# Side-chain swaps in a nanobody against a DUF1840 protein

The target is a DUF1840 domain-containing protein from Roseateles, and the sequence used here may be one domain of it.

Target sequence: MLYCFKSKAAADVIMMADSAEAVLRLMGRDPSPQGILVSAELAGYIQKLEAGVADDEAQFQRAVDEAVAAGQPAPRRQGVTLRQRAWPLRDLMQRSLKEGADVVWGV

Starting nanobody (VHH): QVQLVESGGGSVQPGGSLRLSCVVSGYLSGIYFKGWFRQVPGKGLEWVSGIDALDGKTYYADSVKGRFTISQDNAKNTVYLQMNSLKPEDTAMYYCAAQGYDPLVGGFELYWGKGTQVTVSS

Predicted structure:
């Protein structure tokens, strides 16, 4: 399944369902085939998204610190990070916030 | 700057095969999506297949699963769509798209080719 996030402020952002749903959950949204992020709420959604990415990175850093303290090889990130996954939608939301535009999908 | 050029369209009979190619030229700082869409005149754009360029995973619309295969050759900056077991309902203009960060714009942009026609008829 493919999500297409649209805003009058910028080009569409295409995300595969796995990535889109993960990022929507960071913002406190349940994934759905259609929706809207109203411009007045975008700053709050961006803040939640950024906090979720920071928490994910902090959790990984704690795992690294624990392995090193135990004299074990440090774990490495597997696959694409949450920060990388979130960047296109975060960029769209930031540009939309600046222009007072909503972000919509599924319509 | 960034240009996408499709080729490989044509006319085939039902059950036939075609291979579409899309050459991407110009510079994107990072590519996040490459894929194929199609449009029947008078109808909306339909997603067909895509590659998540970050992890290389491939995705397909339900209507084409098992018949179409998307692939890429990054050395040639080319995306392919192998279309097998073609049906009359696959008749459409096929468009290649790529999404990535464009430093000239300072943001993510979605680029489209001009399309290549696929016609499946007896």
């Amino acid at each position: 399944m493919l999500y297409c996030f649209k805003s009058k402020a910028a080009a569409d952002v295409i995300m595969m369902a796995d990535s889109a749903e993960a990022v929507l959950r960071l913002m406190g949204r349940d994934p759905s085939p259609q929706g809207i992020l109203v411009s007045a709420e975008l700053a709050g959604y961006i803040q939640k998204l950024e906090a979720g990415v920071a928490d994910d990175e902090a959790q990984f850093q704690r795992a690294v610190d624990e392995a090193v303290a135990a004299g074990q090889p440090a774990p490495r990130r597997q696959g694409v990070t949450l920060r990388q996954r979130a960047w296109p939608l975060r960029d769209l939301m930031q540009r939309s916030l600046k222009e007072g535009a909503d972000v919509v999908w599924g319509v | 700057q960034v240009q996408l050029v499709e080729s490989g369209g044509g006319s085939v009979q039902p059950g036939g095969s075609l291979r579409l190619s899309c050459v991407v030229s110009g510079y994107l700082s990072g590519i996040y999506f490459k894929g194929w869409f199609r449009q029947v005149p008078g109808k909306g754009l339909e997603w067909v297949s895509g590659i998540d360029a970050l992890d290389g995973k491939t995705y397909y619309a339900d209507s084409v699963k098992g018949r179409f295969t998307i692939s890429q050759d990054n050395a040639k900056n080319t995306v392919y769509l192998q279309m097998n077991s073609l049906k009359p309902e696959d008749t459409a203009m096929y468009y290649c798209a790529a999404q990535g960060y464009d430093p000239l714009v300072g943001g993510f942009e979605l680029y489209w080719g001009k399309g290549t026609q696929v016609t499946v008829s007896s």

The target's site combines greasy strand residues (L2, V13, I14, M16), helical residues (D18, S19, Q84, R85, W87, P88, D91, R95) and loop residues (M1, A11, D12, V80). Numbering runs sequentially along each chain and follows no antibody scheme. All structures and binding outcomes here are computational estimates, and none has been measured.

At the start, the binder's F33, F37, W47, Y59, Q99 and L110 cover the strands, while its Y32, Y101 and F108 gather around target W87. Binder L54 rests on target V80, and binder D52 and D55 pair with target R85. Each mutant is built on, and compared with, the best design so far, called the parent. Swaps are always in the binder.

## Y32→V and Y101→E

Y32→V with Y101→E is predicted to destabilize the complex. Both tyrosines lie against target W87 in the parent. The shorter V32 reaches only target P88, and E101 merely grazes W87. Stripping two rings from a large aromatic side chain probably costs more than binder Q99 recovers through a new hydrogen bond to the target's D12 backbone.

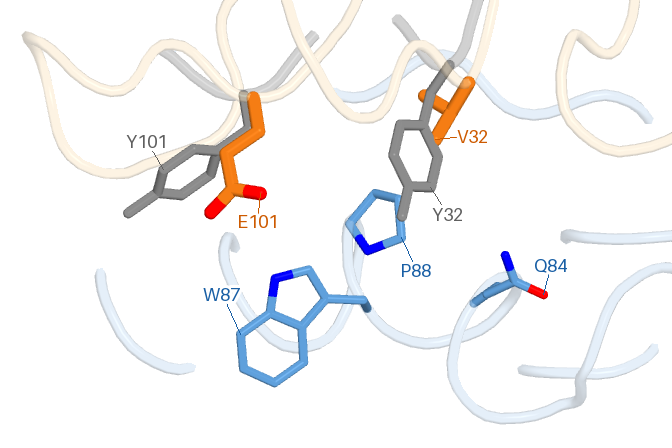
Y32→V and Y101→E near target Q84, W87 and P88, with old side chains gray, new ones orange and target residues blue. Each close-up shows one of several predicted models, with close polar atoms joined by dashes; the text goes by what most predictions agree on, which may be fewer bonds.

## Y59→M and Q99→I

The prediction for Y59→M with Q99→I is a strong destabilization. In the parent, Y59 in CDR2 covers target M16, while Q99 in CDR3 touches target V13 and hydrogen-bonds to the I14 backbone. Methionine lacks the flat ring and isoleucine cannot make that bond, but the mutant has no reliable pose to show which matters.

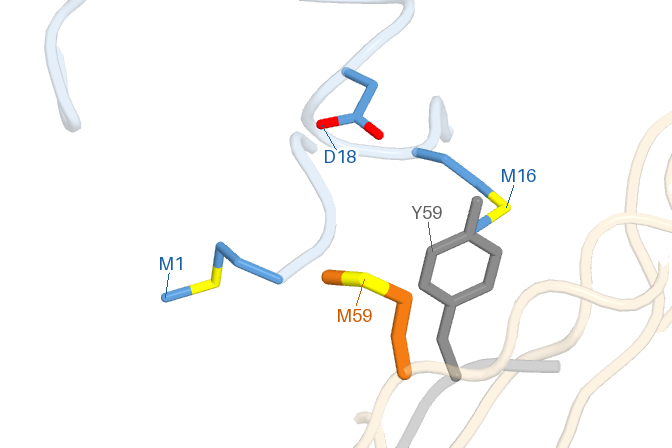
Y59→M beside target M1, M16 and D18.

## S29→Y and K34→M

Swapping S29→Y and K34→M leaves predicted stability about the same. Neither CDR1 position holds a steady contact with the target before or after, which may explain the tolerance. Binder Y32 gains a hydrogen bond to the target's Q84 backbone without evident benefit, and the parent stays.

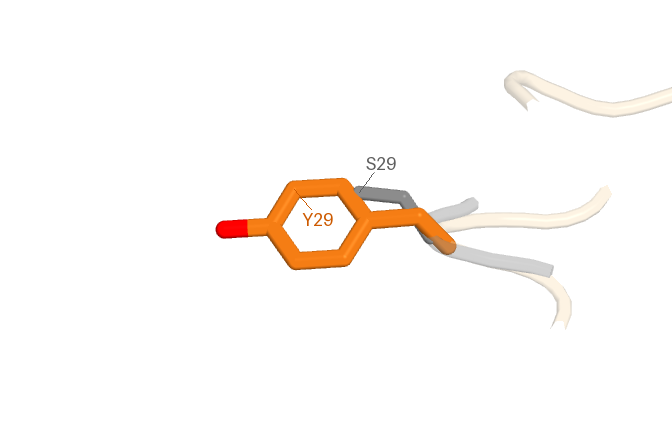
S29→Y, with no target residue close enough to draw.

## A53→T and G100→A

Together, A53→T and G100→A are expected to destabilize the complex. Neither position, in CDR2 and CDR3 respectively, steadily touches the target in either form. Elsewhere, CDR2 gains polar links to target D18 and S19, while binder F108 loses its backbone hydrogen bond to target D91. These contacts do not readily explain the decline.

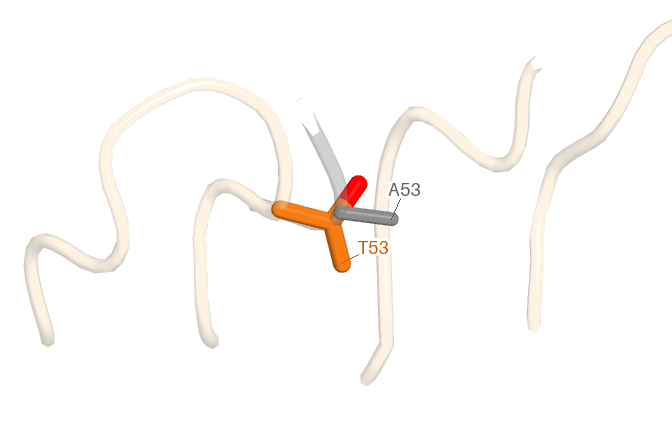
A53→T, with no target residue near enough to be shown.

## Q99→L and E109→Q

Q99→L with E109→Q is predicted to stabilize the complex, and this mutant becomes the parent. L99 gives up glutamine's backbone hydrogen bond and nestles against target V13 and I14, a plausible match of greasy side chains. Q109 drops glutamate's salt bridge to target R95 and only brushes A11.

Elsewhere, binder Y32 hydrogen-bonds to the target's Q84 backbone, binder D52 bonds to target S19, and binder L54 settles against target R85, although F108 loses its backbone bond to D91. The gain belongs to the pair, since neither swap is tested alone.

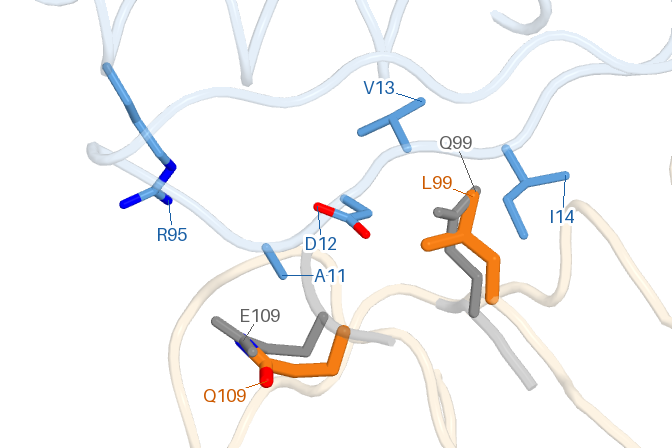
Q99→L and E109→Q among target A11, D12, V13, I14 and R95.

## D55→S and Y101→F

A large predicted destabilization follows D55→S with Y101→F. F101 still lies on target W87, as the tyrosine does. In CDR2, however, S55 cannot replace aspartate's salt bridge to target R85 and scarcely reaches V80 or R85. The missing charge is the likelier cause, though the lost tyrosine hydroxyl could contribute.

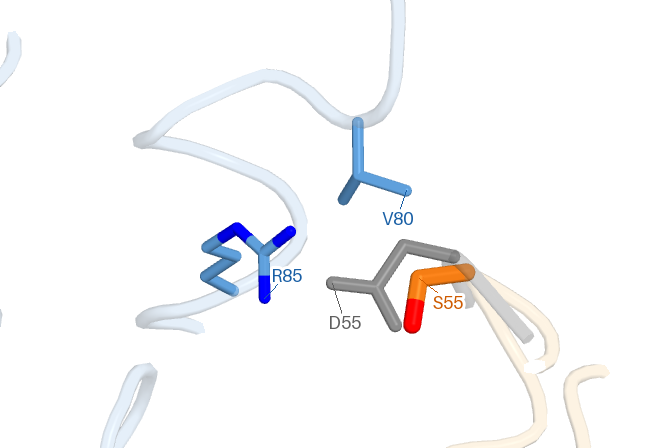
D55→S next to target V80 and R85.

## F33→D and F108→Y

F33→D and F108→Y are computed to destabilize the complex severely. The parent's F33 sits on target L2, I14 and M16, and its F108 on target W87, P88 and D91. No dependable pose emerges for the mutant. Burying aspartate among greasy residues should be costly, so the milder change at 108 cannot be judged separately.

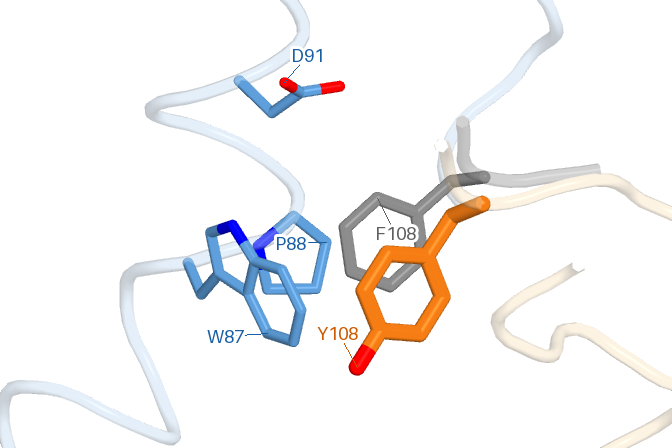
F108→Y near target W87, P88 and D91, with the mutant laid onto the parent's pose.

## L99→S and Q109→E

With L99→S and Q109→E, the complex is predicted to be about as stable as before, so the parent is kept. S99 loses leucine's hold on target V13 and I14, while E109 restores the salt bridge to target R95. Binder Y32 shifts from target Q84 and W87 toward V13 and I14. Binder F108 regains its bond to target D91, and binder W47 leaves target M16. These changes may offset one another, and leucine at 99 appears replaceable in this setting.

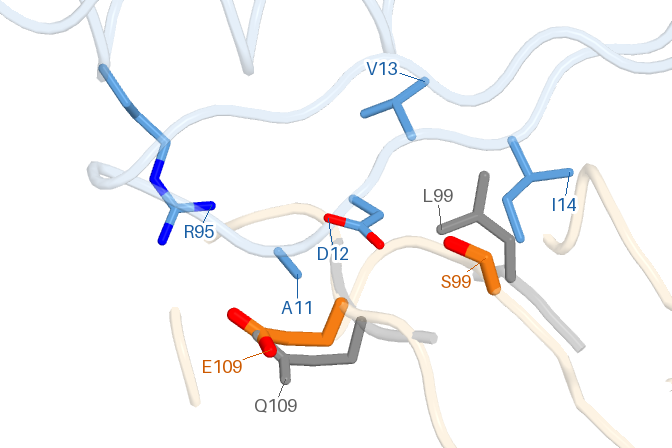
L99→S and Q109→E with target A11, D12, V13, I14 and R95.

## D52→F and F108→W

Combining D52→F and F108→W sharply destabilizes the modelled complex. The parent's D52 touches target M16, hydrogen-bonds to S19 and pairs with R85, and phenylalanine can supply neither polar interaction. Tryptophan at 108 may also crowd the target's W87 and P88. With the pose uncertain, both explanations remain inferences.

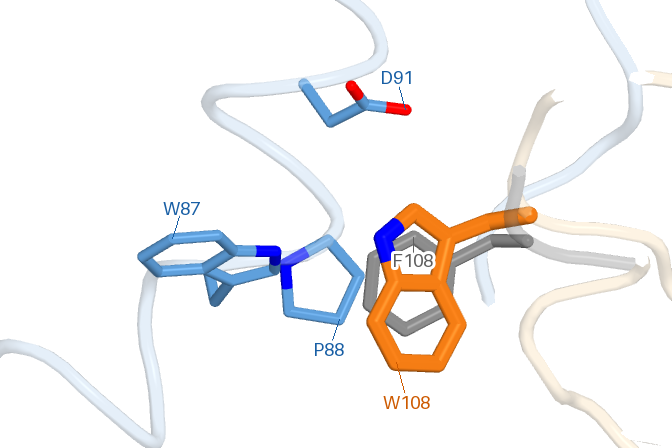
F108→W beside target W87, P88 and D91.

## T58→P and L110→A

T58→P with L110→A is predicted to make the complex less stable. Position 58 has no steady target contact either way. In CDR3, L110 covers target I14, whereas the small A110 only skims A11 and D12. Binder Y32 also trades target Q84 and W87 for V13, and binder D52 loses its bond to target S19. Uncovering I14 is a plausible cost, but proline might also disturb CDR2.

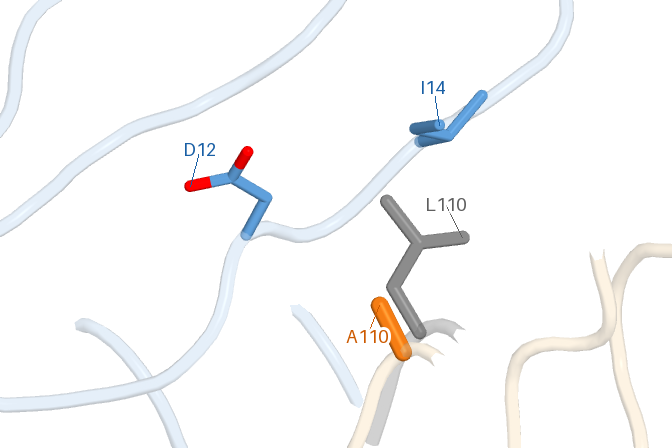
L110→A near target D12 and I14.

## Y59→N and F108→R

Y59→N paired with F108→R is expected to destabilize the complex greatly. In this parent, Y59 lies on target M16 and D18 and hydrogen-bonds to D18, a reach that asparagine probably lacks. Arginine replaces the ring against target W87 and P88 with a flexible, charged chain. The mutant cannot be placed with confidence, so there is no sign that nearby target D91 rewards that charge.

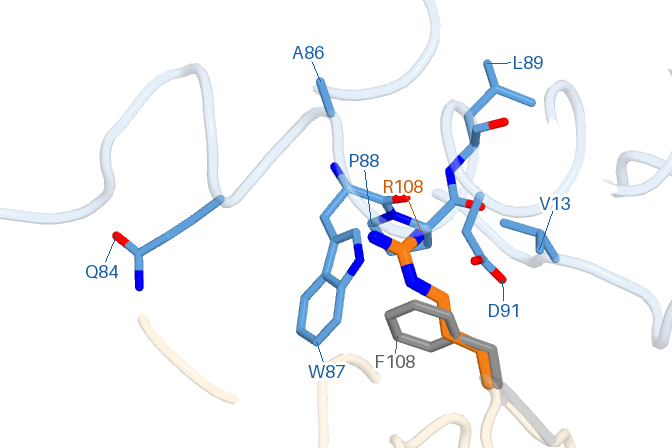
F108→R, overlaid on the parent's pose, among target V13, Q84, A86, W87, P88, L89 and D91.

## Q109→P and L110→E

For Q109→P with L110→E, the predicted loss of stability is large. Q109 hardly touches the target, but proline could constrain the CDR3 backbone. Glutamate at 110 would put a negative charge where leucine meets target I14, close to the acidic D12. No trustworthy pose is available to separate these possibilities.

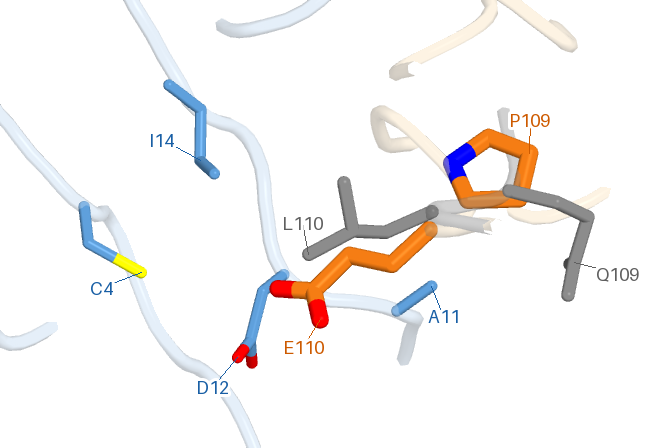
Q109→P and L110→E, placed on the parent's pose, near target C4, A11, D12 and I14.

## Y32→W and F33→Y

The CDR1 swaps Y32→W and F33→Y are predicted to stabilize the complex, and both pass into the new parent. W32 keeps tyrosine's hydrogen bond to the target's Q84 backbone and still rests on W87 and P88. Y33 retains target I14 and M16 but lets go of L2, and a salt bridge between binder K57 and target D18 disappears. The contacts alone do not account for the gain. Tryptophan's broader ring may fit the helix better, but either swap could be responsible.

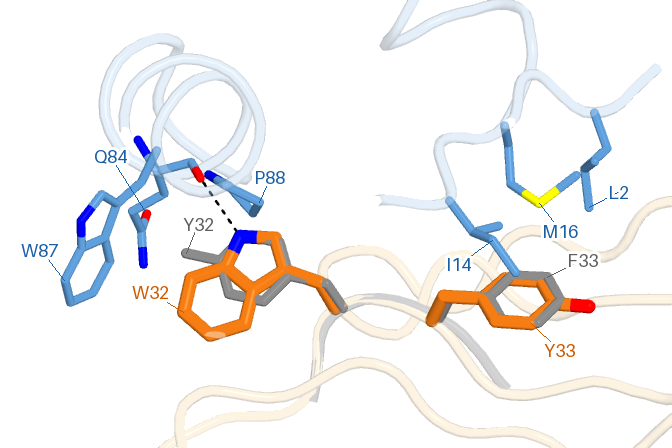
Y32→W and F33→Y against target L2, I14, M16, Q84, W87 and P88.

## L54→R and Y101→L

Introducing L54→R and Y101→L is computed to destabilize the complex heavily, leaving no convincing pose. The parent's L54 leans on target V80 and R85, where an arginine could be repelled by R85. Leucine at 101 also removes an aromatic partner from target W87.

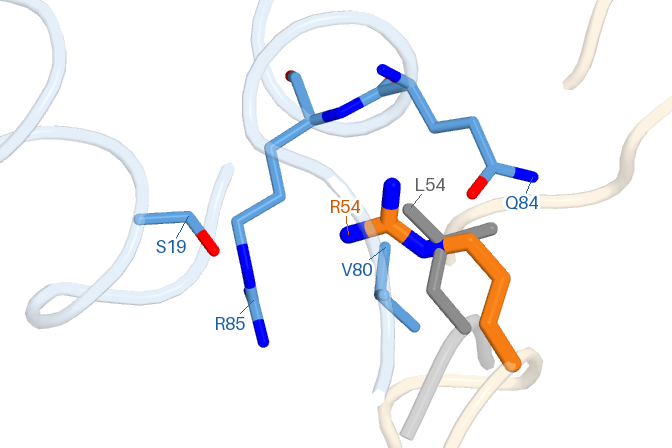
L54→R, superposed on the parent's pose, near target S19, V80, Q84 and R85.

## L54→Q and Y59→P

L54→Q with Y59→P brings a steep drop in predicted stability. Glutamine is uncharged but is probably a poorer match than leucine for target V80. Proline removes the ring on target M16 and the hydrogen bond to D18, and may distort the binder's backbone. The pose is again unresolved, so neither swap can be singled out.

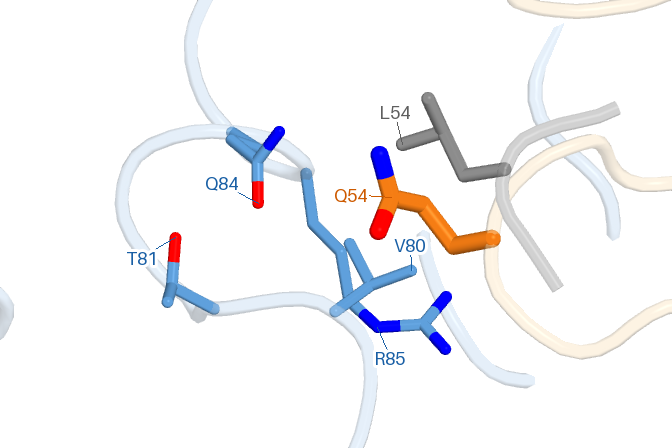
L54→Q, laid onto the parent's pose, beside target V80, T81, Q84 and R85.

## D52→S and G107→F

The pair D52→S and G107→F is predicted to destabilize the complex markedly. Serine might still bond to target S19, but it cannot keep aspartate's salt bridge to R85. G107 is only just in touch with target R95, and a bulky ring there could reshape CDR3. The mutant yields no firm pose against which to check either idea.

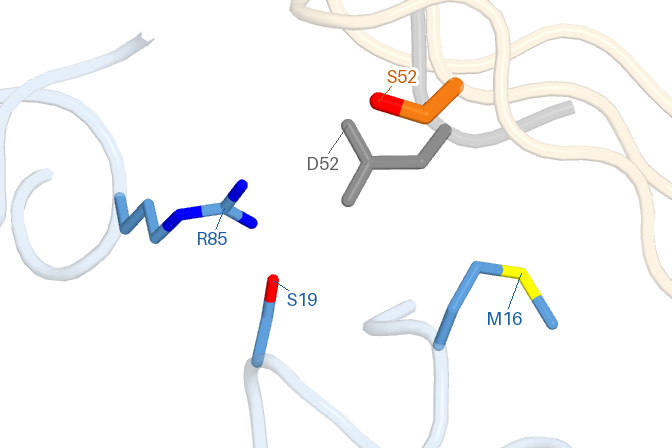
D52→S, shown on the parent's pose, with target M16, S19 and R85.

## L99→G and L110→I

L99→G with L110→I strongly destabilizes the complex in the prediction. I110 still meets target I14, while G99 loses leucine's contact with target V13. Binder W32 loses its bond to the target's Q84 backbone and binder L54 leaves target R85, though F108 regains its bond to D91. Serine at 99 also loses the V13 contact, yet its mutant holds level, so lost packing seems an incomplete explanation. Glycine's flexibility or isoleucine's branching may unsettle the loop.

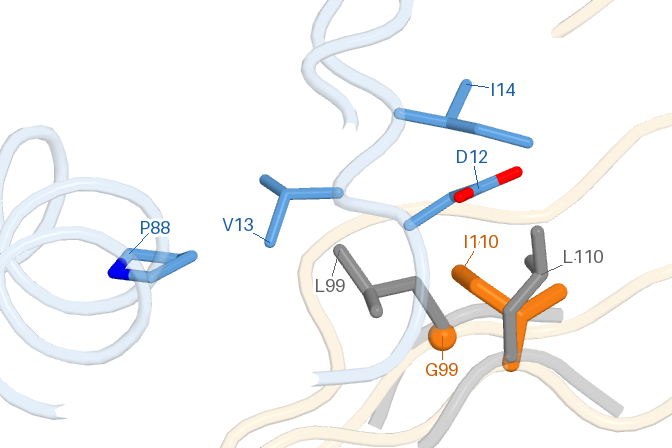
L99→G and L110→I near target D12, V13, I14 and P88.

## What this target wants from a binder

The best design carries Y32→W, F33→Y, Q99→L and E109→Q. It has a confidently modelled interface and is predicted to form a far more stable complex than the starting nanobody.

Final sequence: QVQLVESGGGSVQPGGSLRLSCVVSGYLSGIWYKGWFRQVPGKGLEWVSGIDALDGKTYYADSVKGRFTISQDNAKNTVYLQMNSLKPEDTAMYYCAALGYDPLVGGFQLYWGKGTQVTVSS

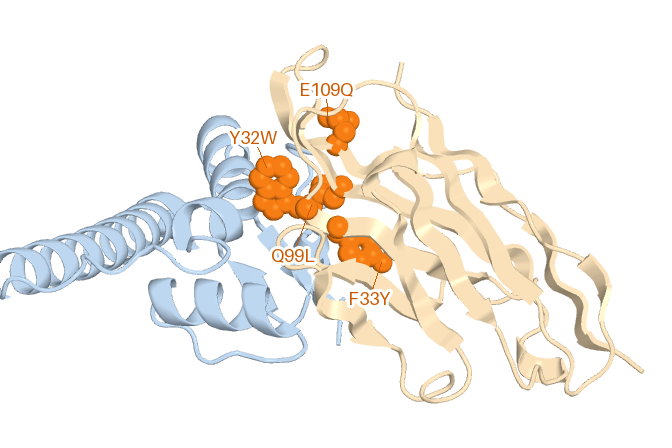
The whole final complex, with the target pale blue, the binder pale orange and side chains that differ from the start as orange spheres.

The predictions favor aromatic rings around target W87 and P88, supplied by binder W32, Y101 and F108, with W32 also bonding to the Q84 backbone. On the target's strands they favor broad nonpolar cover: binder Y33, F37 and L110 on I14, and binder Y33, W47 and Y59 on M16. Binder L99 suits target V13, although serine is tolerated there alongside E109.

Around target R85, the favored arrangement is a pair of acids, binder D52 and D55, with the greasy L54 against V80. Binder D52 and Y59 add hydrogen bonds to target S19 and D18. A salt bridge to target R95 appears optional, and the final design reaches that residue through the backbone of binder G106.

The predictions argue against putting charge on the greasy strands, removing either acid facing R85, or stripping the rings from W87. Every mutant that alters binder L54, Y59, F108 or L110 also fares worse, as does every one that introduces a proline. Because all swaps come in pairs, these preferences are firmer for whole patches than for any single position.